The target is an Acb2/Tad1 hairpin domain-containing protein from Tegunavirus.

Target sequence: MIEDIKGYKPHTDQKIETVNRIKSLEVELDKLFTEIETELVNEWSIIHAMDESPEADAAFDDNSERYRQVATAKERLKEASMWACRAVFRPTESY

Starting antibody Fv, numbered sequentially along each chain: VH: QVQLQQSGAELVRPGTSVKVSCKASGYTFTSGSIEWIKQRPGQGLEWIGVIILSLDAINYNEKFRVKATLTADKSSSTAYMQLSSLTSDDSAVYFCARRKRFYWGQGTLVTVSA VL: DIVMTQAAPSVPVTPGESVSISCRSSKSLQYNDDITVLFWFLQRPGQSPQVLIYRATKRDSGVPDRFSGSGSGTAFTLRISRVEAEDVGVYYCMQSLQVPYTFGSGTRLEIK

Predicted starting complex, target first:
Amino acid sequence: MIEDIKGYKPHTDQKIETVNRIKSLEVELDKLFTEIETELVNEWSIIHAMDESPEADAAFDDNSERYRQVATAKERLKEASMWACRAVFRPTESY
Amino acid sequence: QVQLQQSGAELVRPGTSVKVSCKASGYTFTSGSIEWIKQRPGQGLEWIGVIILSLDAINYNEKFRVKATLTADKSSSTAYMQLSSLTSDDSAVYFCARRKRFYWGQGTLVTVSA
Amino acid sequence: DIVMTQAAPSVPVTPGESVSISCRSSKSLQYNDDITVLFWFLQRPGQSPQVLIYRATKRDSGVPDRFSGSGSGTAFTLRISRVEAEDVGVYYCMQSLQVPYTFGSGTRLEIK
Repeated sequence: MIEDIKGYKPHTDQKIETVNRIKSLEVELDKLFTEIETELVNEWSIIHAMDESPEADAAFDDNSERYRQVATAKERLKEASMWACRAVFRPTESY
Repeated sequence: QVQLQQSGAELVRPGTSVKVSCKASGYTFTSGSIEWIKQRPGQGLEWIGVIILSLDAINYNEKFRVKATLTADKSSSTAYMQLSSLTSDDSAVYFCARRKRFYWGQGTLVTVSA
Repeated sequence: DIVMTQAAPSVPVTPGESVSISCRSSKSLQYNDDITVLFWFLQRPGQSPQVLIYRATKRDSGVPDRFSGSGSGTAFTLRISRVEAEDVGVYYCMQSLQVPYTFGSGTRLEIK
């Protein structure tokens, strides 16, 4: 086995596999969040087909809040992936 | 009253870029949207995309995602569309439009000629 | 993408008579029981398009009552009664149910 290579740590291949899995799941979830964003843009367009009314105004407000929620979810997903990957590959600093 | 005033006609060379402006007045620009539509002479209309200022969202027709870049300057109530790597197929009249009541700008003719 | 089809590239009409312009979509434009997301636009020569009909059947403000829209699902009709010279131009249908928003190829109204 390749344990004698300078700088190679035991179980590095398993850590790489874990990081790759994290990134793969991030991509899949980001794709789903993007589909939700597209549905919200489609809904926004449909609300514009309504007559002007307090009901339409409320629908626009609801649509905007839900869009902001998905945008926040995408941002937090990137952060979660970053921190999880960092936890798998510890800094070279002392413990 | 709602007005969308577009920049003037452009005569440009192939391979260059052009930026068309759309200045809005008569409504709260930051609560609305600006859409962009292409019309080639003697041909129909193609939707390029929308910038939704109330959502800070941009959505493109995938056909135009590489060709067009949509931006806006909220302080001047102006939307922009930049077209890159111009070819003769990009020669068209380009409209901006506000979705609410679907008001259209006057159009900007872009002519790409060697 | 939703394909919008206007089979007739032009329609001739005698002033004072009525005409119908057809539009079909490749997918139902009915969002729910109440909302069908179809617009009709008129582009007069040298002008920007203007809205005539929204929600397939509703006239926009200031549009004369001789313009009427009908249809549902995937088949739509714009009817123009008592055609006037100012009605000359190209009529487009458009869907805004889903991105990318798409237009029909246009139908030119010509006075005989």

Every structure and binding change here comes from computation, and none has been measured.

Does changing VH arginine 101 to tyrosine and VL leucine 97 to lysine make the binder less effective? Arg101, in CDR-H3, grazes target Glu52, while Leu97, in CDR-L3, packs against target Ile46.

Result: no, it is predicted to be about equally effective. Tyr101 finds no steady partner, and Lys97 only brushes target Asn42 and Ile46. The thinner contacts don't explain the tie, and the starting design stays.

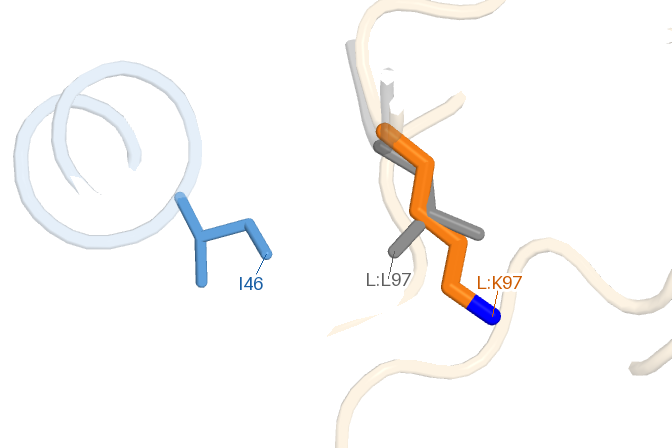
VL leucine 97 to lysine near target Ile46, with the old side chain gray, the new one orange and the target's residues blue. Dashes in these pictures mark polar contacts in a single prediction; the text goes by what most predictions agree on, which may be fewer bonds.

Do VH valine 50 to leucine and VL tyrosine 31 to phenylalanine leave binding better or worse? Val50, in CDR-H2, just reaches target Trp44, and Tyr31, in CDR-L1, rests on target Ile46.

Result: neither; predicted binding is about equal. Leu50 meets target Val41 and Phe31 still covers Ile46, but hydrogen bonds to target Ser45 are lost elsewhere. The gains and losses may cancel, and neither substitution is kept.

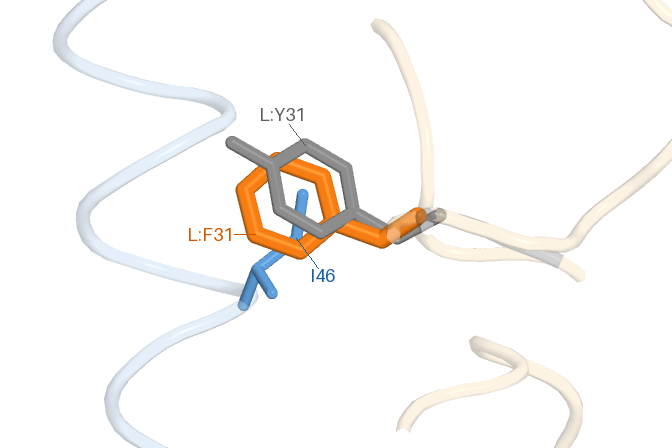
VL tyrosine 31 to phenylalanine beside target Ile46.

Before ordering VH threonine 28 to asparagine with VH serine 31 to arginine, should we expect binding to suffer? Neither CDR-H1 residue has a steady contact with the target.

Result: no, the pair is essentially neutral in the model. Arg31 reaches target Phe60, while Asn28 stays out of contact. A touch at the rim seems to add little, and the start remains the best design so far.

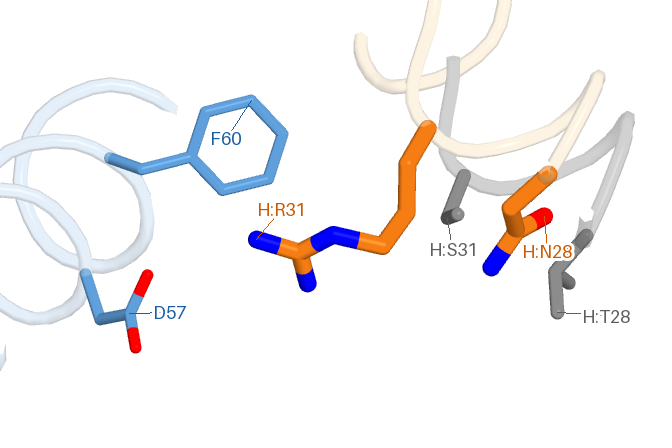
VH serine 31 to arginine and threonine 28 to asparagine, with target Asp57 and Phe60.

Is VH isoleucine 52 to leucine a good idea or a bad one? This CDR-H2 residue lies against target Val41 and Trp44.

Result: neither, really, as predicted binding holds steady. Leu52 keeps Trp44 but lets go of Val41, and the backbone of VH Ser54 gains a hydrogen bond to target Arg68. The two similarly greasy isomers appear interchangeable, so Ile52 stays.

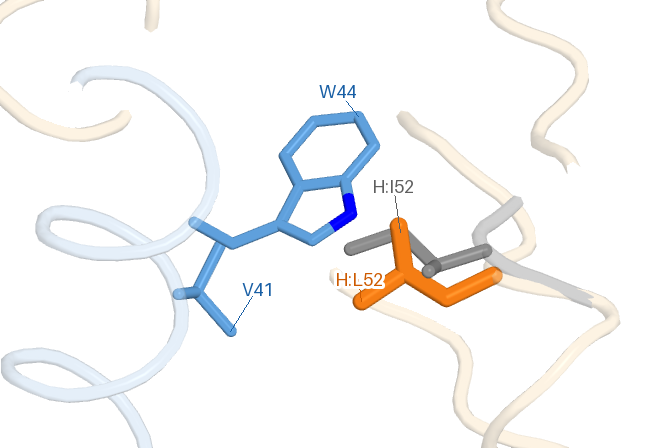
VH isoleucine 52 to leucine, with target Val41 and Trp44.

Does the VL tyrosine 101 to leucine variant match, exceed or fall short of the best design so far? Tyr101, in CDR-L3, presses against target Ser45 and hydrogen bonds to it.

Result: it exceeds it in predicted binding, and Leu101 is carried forward. Leucine makes no steady target contact. VL Ile35 picks up target Met50, while contacts with target Asp51 and Glu52 disappear. That hardly explains the gain, though a smaller side chain might let nearby loops settle more comfortably.

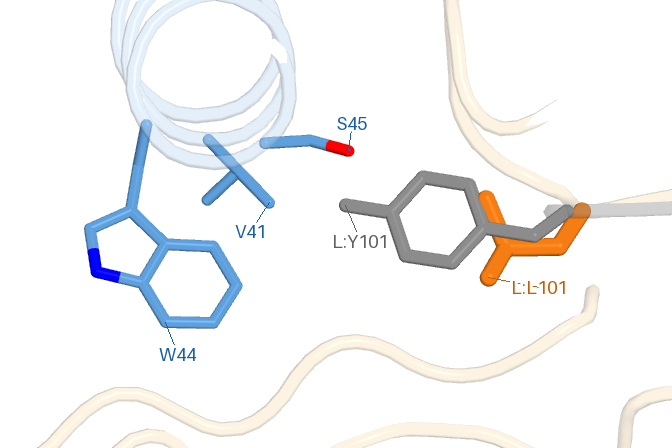
VL tyrosine 101 to leucine, with target Val41, Trp44 and Ser45.

What are VL tyrosine 31 to leucine and VL serine 96 to leucine likely to do together? Tyr31 sits on target Ile46, and Ser96, in CDR-L3, makes a backbone hydrogen bond to target Ser45.

Result: they are predicted to diminish binding, and both are dropped. Leu31 still touches Ile46, while Leu96 leans on Ser45 without the hydrogen bond. Losing that bond or the aromatic ring could be responsible, but this variant cannot separate them.

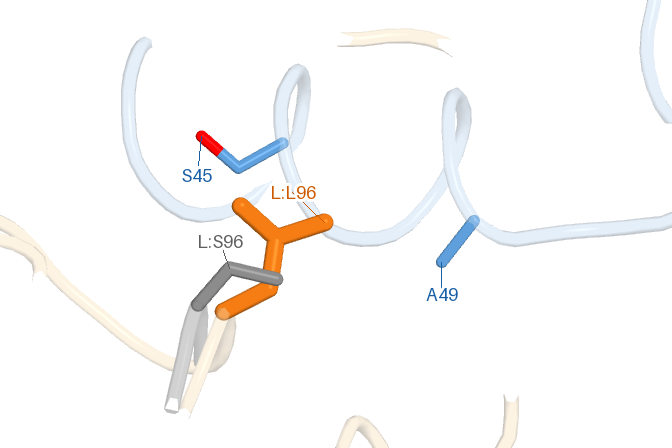
VL serine 96 to leucine, with target Ser45 and Ala49.

Does VH leucine 55 to arginine make the binder less effective? From CDR-H2, Leu55 contacts target Trp44, Ser64 and Tyr67.

Result: no, it is predicted to be more effective, and Arg55 joins the best design so far. Arginine keeps those partners and adds a hydrogen bond to target Asn63. Its long stem probably stands in for leucine while its tip reaches polar groups.

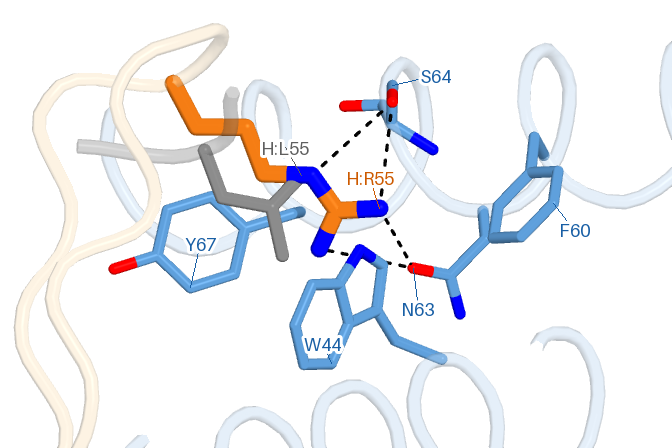
VH leucine 55 to arginine among target Trp44, Phe60, Asn63, Ser64 and Tyr67.

Is binding better or worse with VL leucine 97 to asparagine? Leu97 makes a hydrophobic contact with target Ile46.

Result: worse, by prediction, so Leu97 stays. Asn97 only skims target Asn42 and Ile46, and a short amide is plausibly a poor partner for isoleucine. Lysine loosened the same contact without a net penalty, but in an earlier design and alongside another substitution.

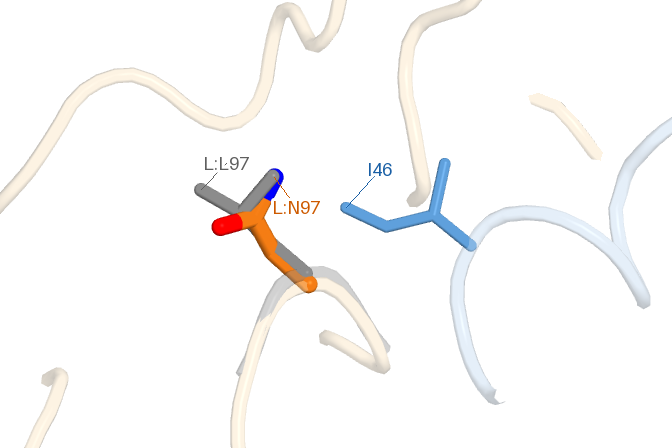
VL leucine 97 to asparagine beside target Ile46.

Would ordering VL valine 99 to threonine cost us any binding? Val99, in CDR-L3, hydrogen bonds through its backbone to target Asn42.

Result: yes, modelled binding suffers, and Val99 is retained. Threonine keeps the backbone bond and even adds another hydrogen bond to Asn42. The two side chains are nearly the same shape, so the price of shielding a hydroxyl from water may outweigh the new bond.

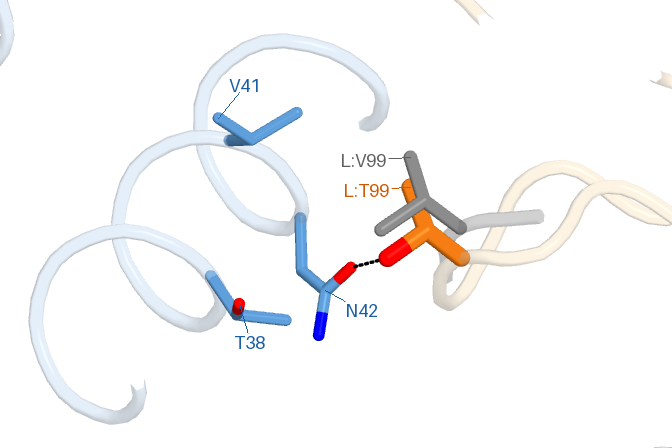
VL valine 99 to threonine, with target Thr38, Val41 and Asn42.

Good idea or bad: VH arginine 55 to glycine plus VL arginine 55 to lysine? The VH arginine touches target Trp44, Ser64 and Tyr67 and hydrogen bonds to Asn63. The VL arginine, in CDR-L2, contacts target Ala49 and forms a salt bridge with Asp51.

Result: bad idea; predicted binding drops sharply, and both arginines stay. Lysine preserves the salt bridge, whereas glycine is left grazing Ser64 and Tyr67. The missing VH side chain is the likelier cause, though it is not tested alone.

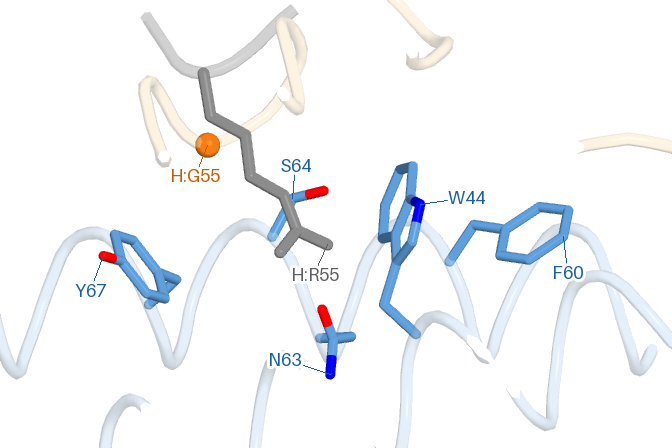
VH arginine 55 to glycine, with target Trp44, Phe60, Asn63, Ser64 and Tyr67.

Does VL valine 99 to lysine match, exceed or fall short of the best design so far? Again, the backbone of Val99 bonds to target Asn42.

Result: it falls far short in predicted binding and is discarded. The model cannot place this variant with confidence, so there are no new contacts to read. Together with threonine, it suggests a preference here for a compact, nonpolar side chain.

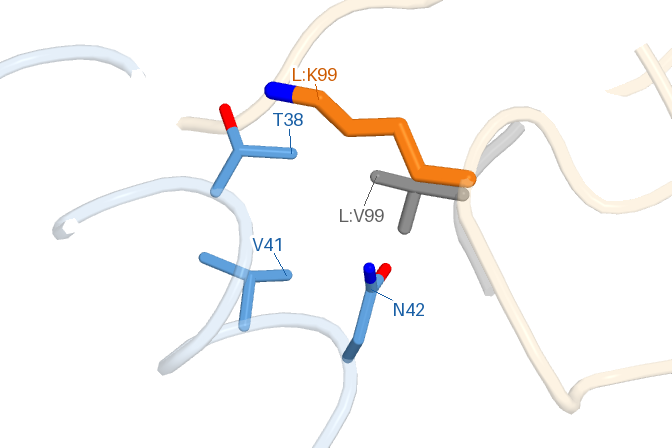
VL valine 99 to lysine, laid onto the earlier design's pose, with target Thr38, Val41 and Asn42.

What should we expect from VH serine 33 to glutamine with VL tyrosine 31 to asparagine? Ser33, in CDR-H1, sits against target Trp44, and Tyr31 against target Ile46.

Result: much weaker predicted binding, so neither is adopted. No reliable binding arrangement emerges. Glutamine might crowd Trp44, or asparagine might leave Ile46 uncovered, but both explanations are guesses.

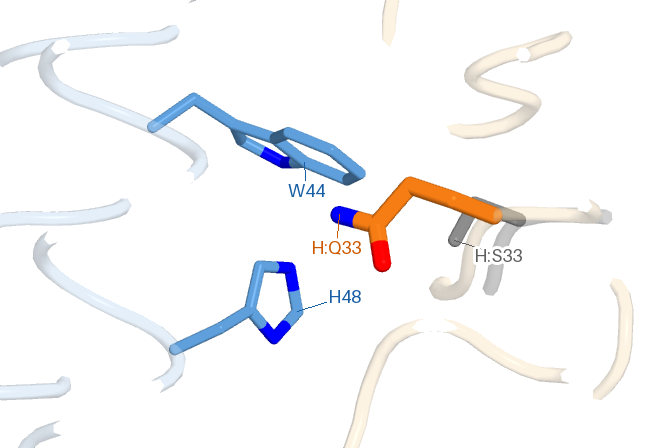
VH serine 33 to glutamine, laid onto the earlier design's pose, with target Trp44 and His48.

Do VH isoleucine 52 to arginine and VH alanine 57 to leucine make the binder less effective? In CDR-H2, Ile52 now touches target Trp44, and Ala57 touches target Tyr67.

Result: no, it is predicted to be more effective, and both are carried forward. The binder shifts on the target. Arg52 lies against target Trp44 and Phe60 and hydrogen bonds to Asn63 and Ser64, while Leu57 spans target Ser64, Tyr67 and Arg68. VH Glu35 gains a hydrogen bond to target His48, and VH Arg55 gives up its bond to Asn63. The longer side chains probably fill this mixed aromatic and polar surface better, though neither can be credited alone.

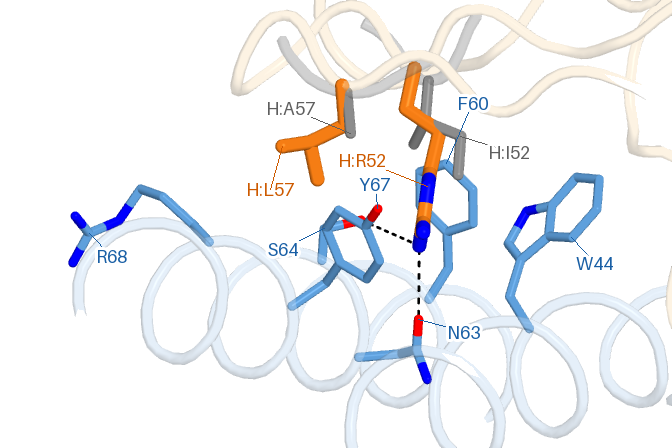
VH isoleucine 52 to arginine and alanine 57 to leucine, with the old binder laid onto the new pose, near target Trp44, Phe60, Asn63, Ser64, Tyr67 and Arg68.

Is binding better or worse after VH phenylalanine 102 to isoleucine and VL serine 96 to lysine? Phe102, in CDR-H3, rests on target His48. Ser96 now touches His48 too, and hydrogen bonds to target Ser45 and Ile46.

Result: far worse in the model, and the pair is rejected. Ile102 loses steady contact, Lys96 keeps only a backbone bond to Ser45, and VH Glu35 parts from His48. Either substitution could be disrupting the fit around that histidine.

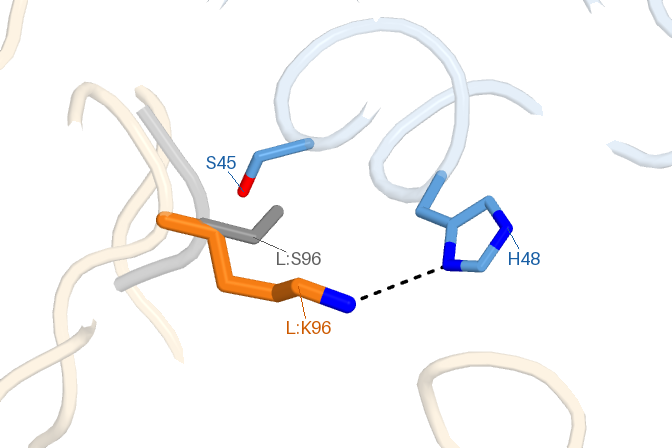
VL serine 96 to lysine, with target Ser45 and His48.

If we order VL serine 96 to tyrosine on its own, does binding suffer? Ser96 is tucked against target Ser45, Ile46 and His48.

Result: yes, predicted binding suffers heavily, so Ser96 stays. Tyr96 touches target Ala49 but loses serine's hydrogen bonds, and the VH Glu35 bond to His48 goes too. The site probably needs a small residue, which also fits the variants carrying leucine and lysine here.

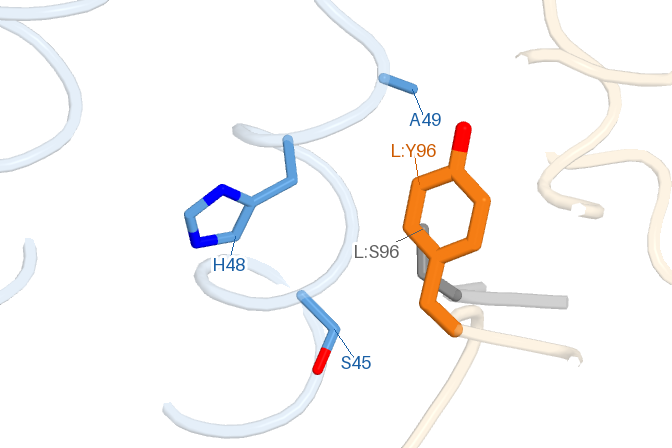
VL serine 96 to tyrosine, with target Ser45, His48 and Ala49.

Is VH phenylalanine 102 to leucine, by itself, a good idea or a bad one? The phenylalanine ring contacts target His48.

Result: neither; computed binding holds steady, and Phe102 remains. Leucine still reaches His48, as VL Leu101 now does too. An aromatic ring seems unnecessary provided the side chain can reach the histidine.

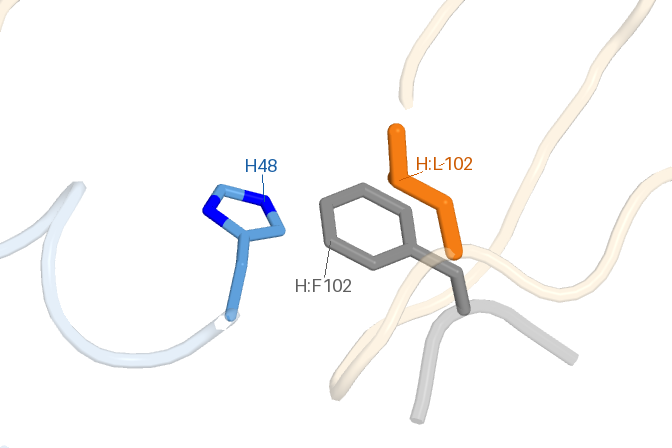
VH phenylalanine 102 to leucine beside target His48.

Does VL tyrosine 31 to phenylalanine alone match, exceed or fall short of the best design so far? Tyr31 still lies on target Ile46.

Result: it falls short in predicted binding, and Tyr31 is kept. Phe31 touches Ile46 as well, so the contacts don't explain the loss. The same substitution was tolerated alongside VH Leu50 in the starting design, so the hydroxyl's value may depend on its surroundings.

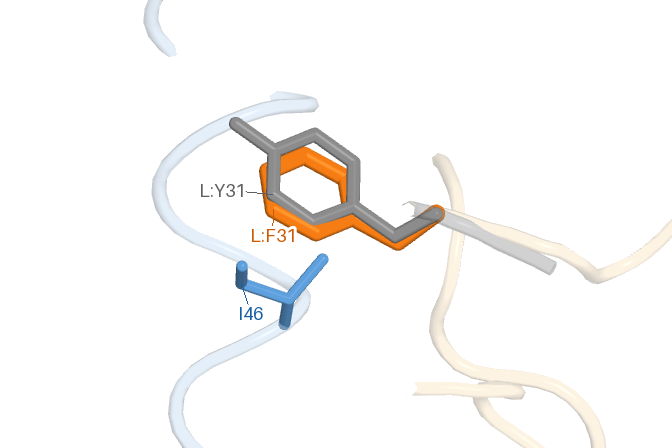
VL tyrosine 31 to phenylalanine next to target Ile46.

The best design overall carries VL tyrosine 101 to leucine, VH leucine 55 to arginine, VH isoleucine 52 to arginine and VH alanine 57 to leucine. It is predicted to bind far better than the start, with moderate confidence in the modelled interface.

Final sequence: VH: QVQLQQSGAELVRPGTSVKVSCKASGYTFTSGSIEWIKQRPGQGLEWIGVIRLSRDLINYNEKFRVKATLTADKSSSTAYMQLSSLTSDDSAVYFCARRKRFYWGQGTLVTVSA VL: DIVMTQAAPSVPVTPGESVSISCRSSKSLQYNDDITVLFWFLQRPGQSPQVLIYRATKRDSGVPDRFSGSGSGTAFTLRISRVEAEDVGVYYCMQSLQVPLTFGSGTRLEIK

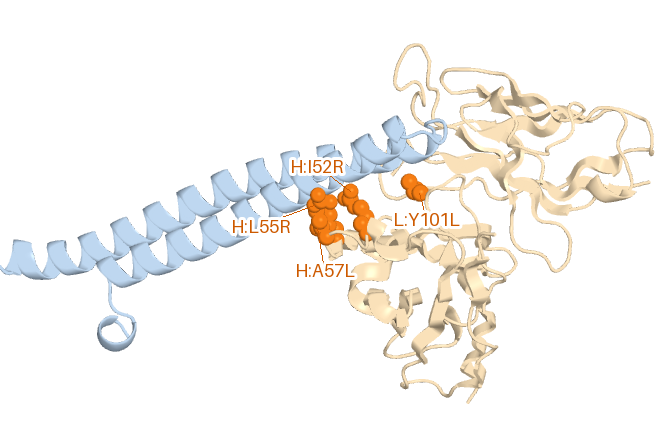
The whole final complex, with the target pale blue, the binder pale orange and the side chains that differ from the start as orange spheres.

So what does this target want? Against the largely helical surface formed by target Trp44 and Phe60 through Arg68, the predictions favor long CDR-H2 side chains. VH Arg52 combines packing with hydrogen bonds, and VH Leu57 adds hydrophobic bulk. VH Arg55 ends up in salt bridges with target Asp61 and Glu65, despite lying near the like-charged Arg68. Positive charge also meets target Asp57, through VH Arg99 and Lys100, and target Asp51, through VL Arg55.

Along target Val41 to Ala49, the predictions favor a close fit: a small serine at VL 96, a compact valine at VL 99, and leucine over tyrosine at VL 101. Target Ile46 is best covered by VL Tyr31 and Leu97, and target His48 by phenylalanine or leucine at VH 102. They argue against bulk at VL 96, a polar or charged side chain at VL 99, asparagine at VL 97, replacing VL Tyr31 and, less certainly, stripping away the side chain at VH 55.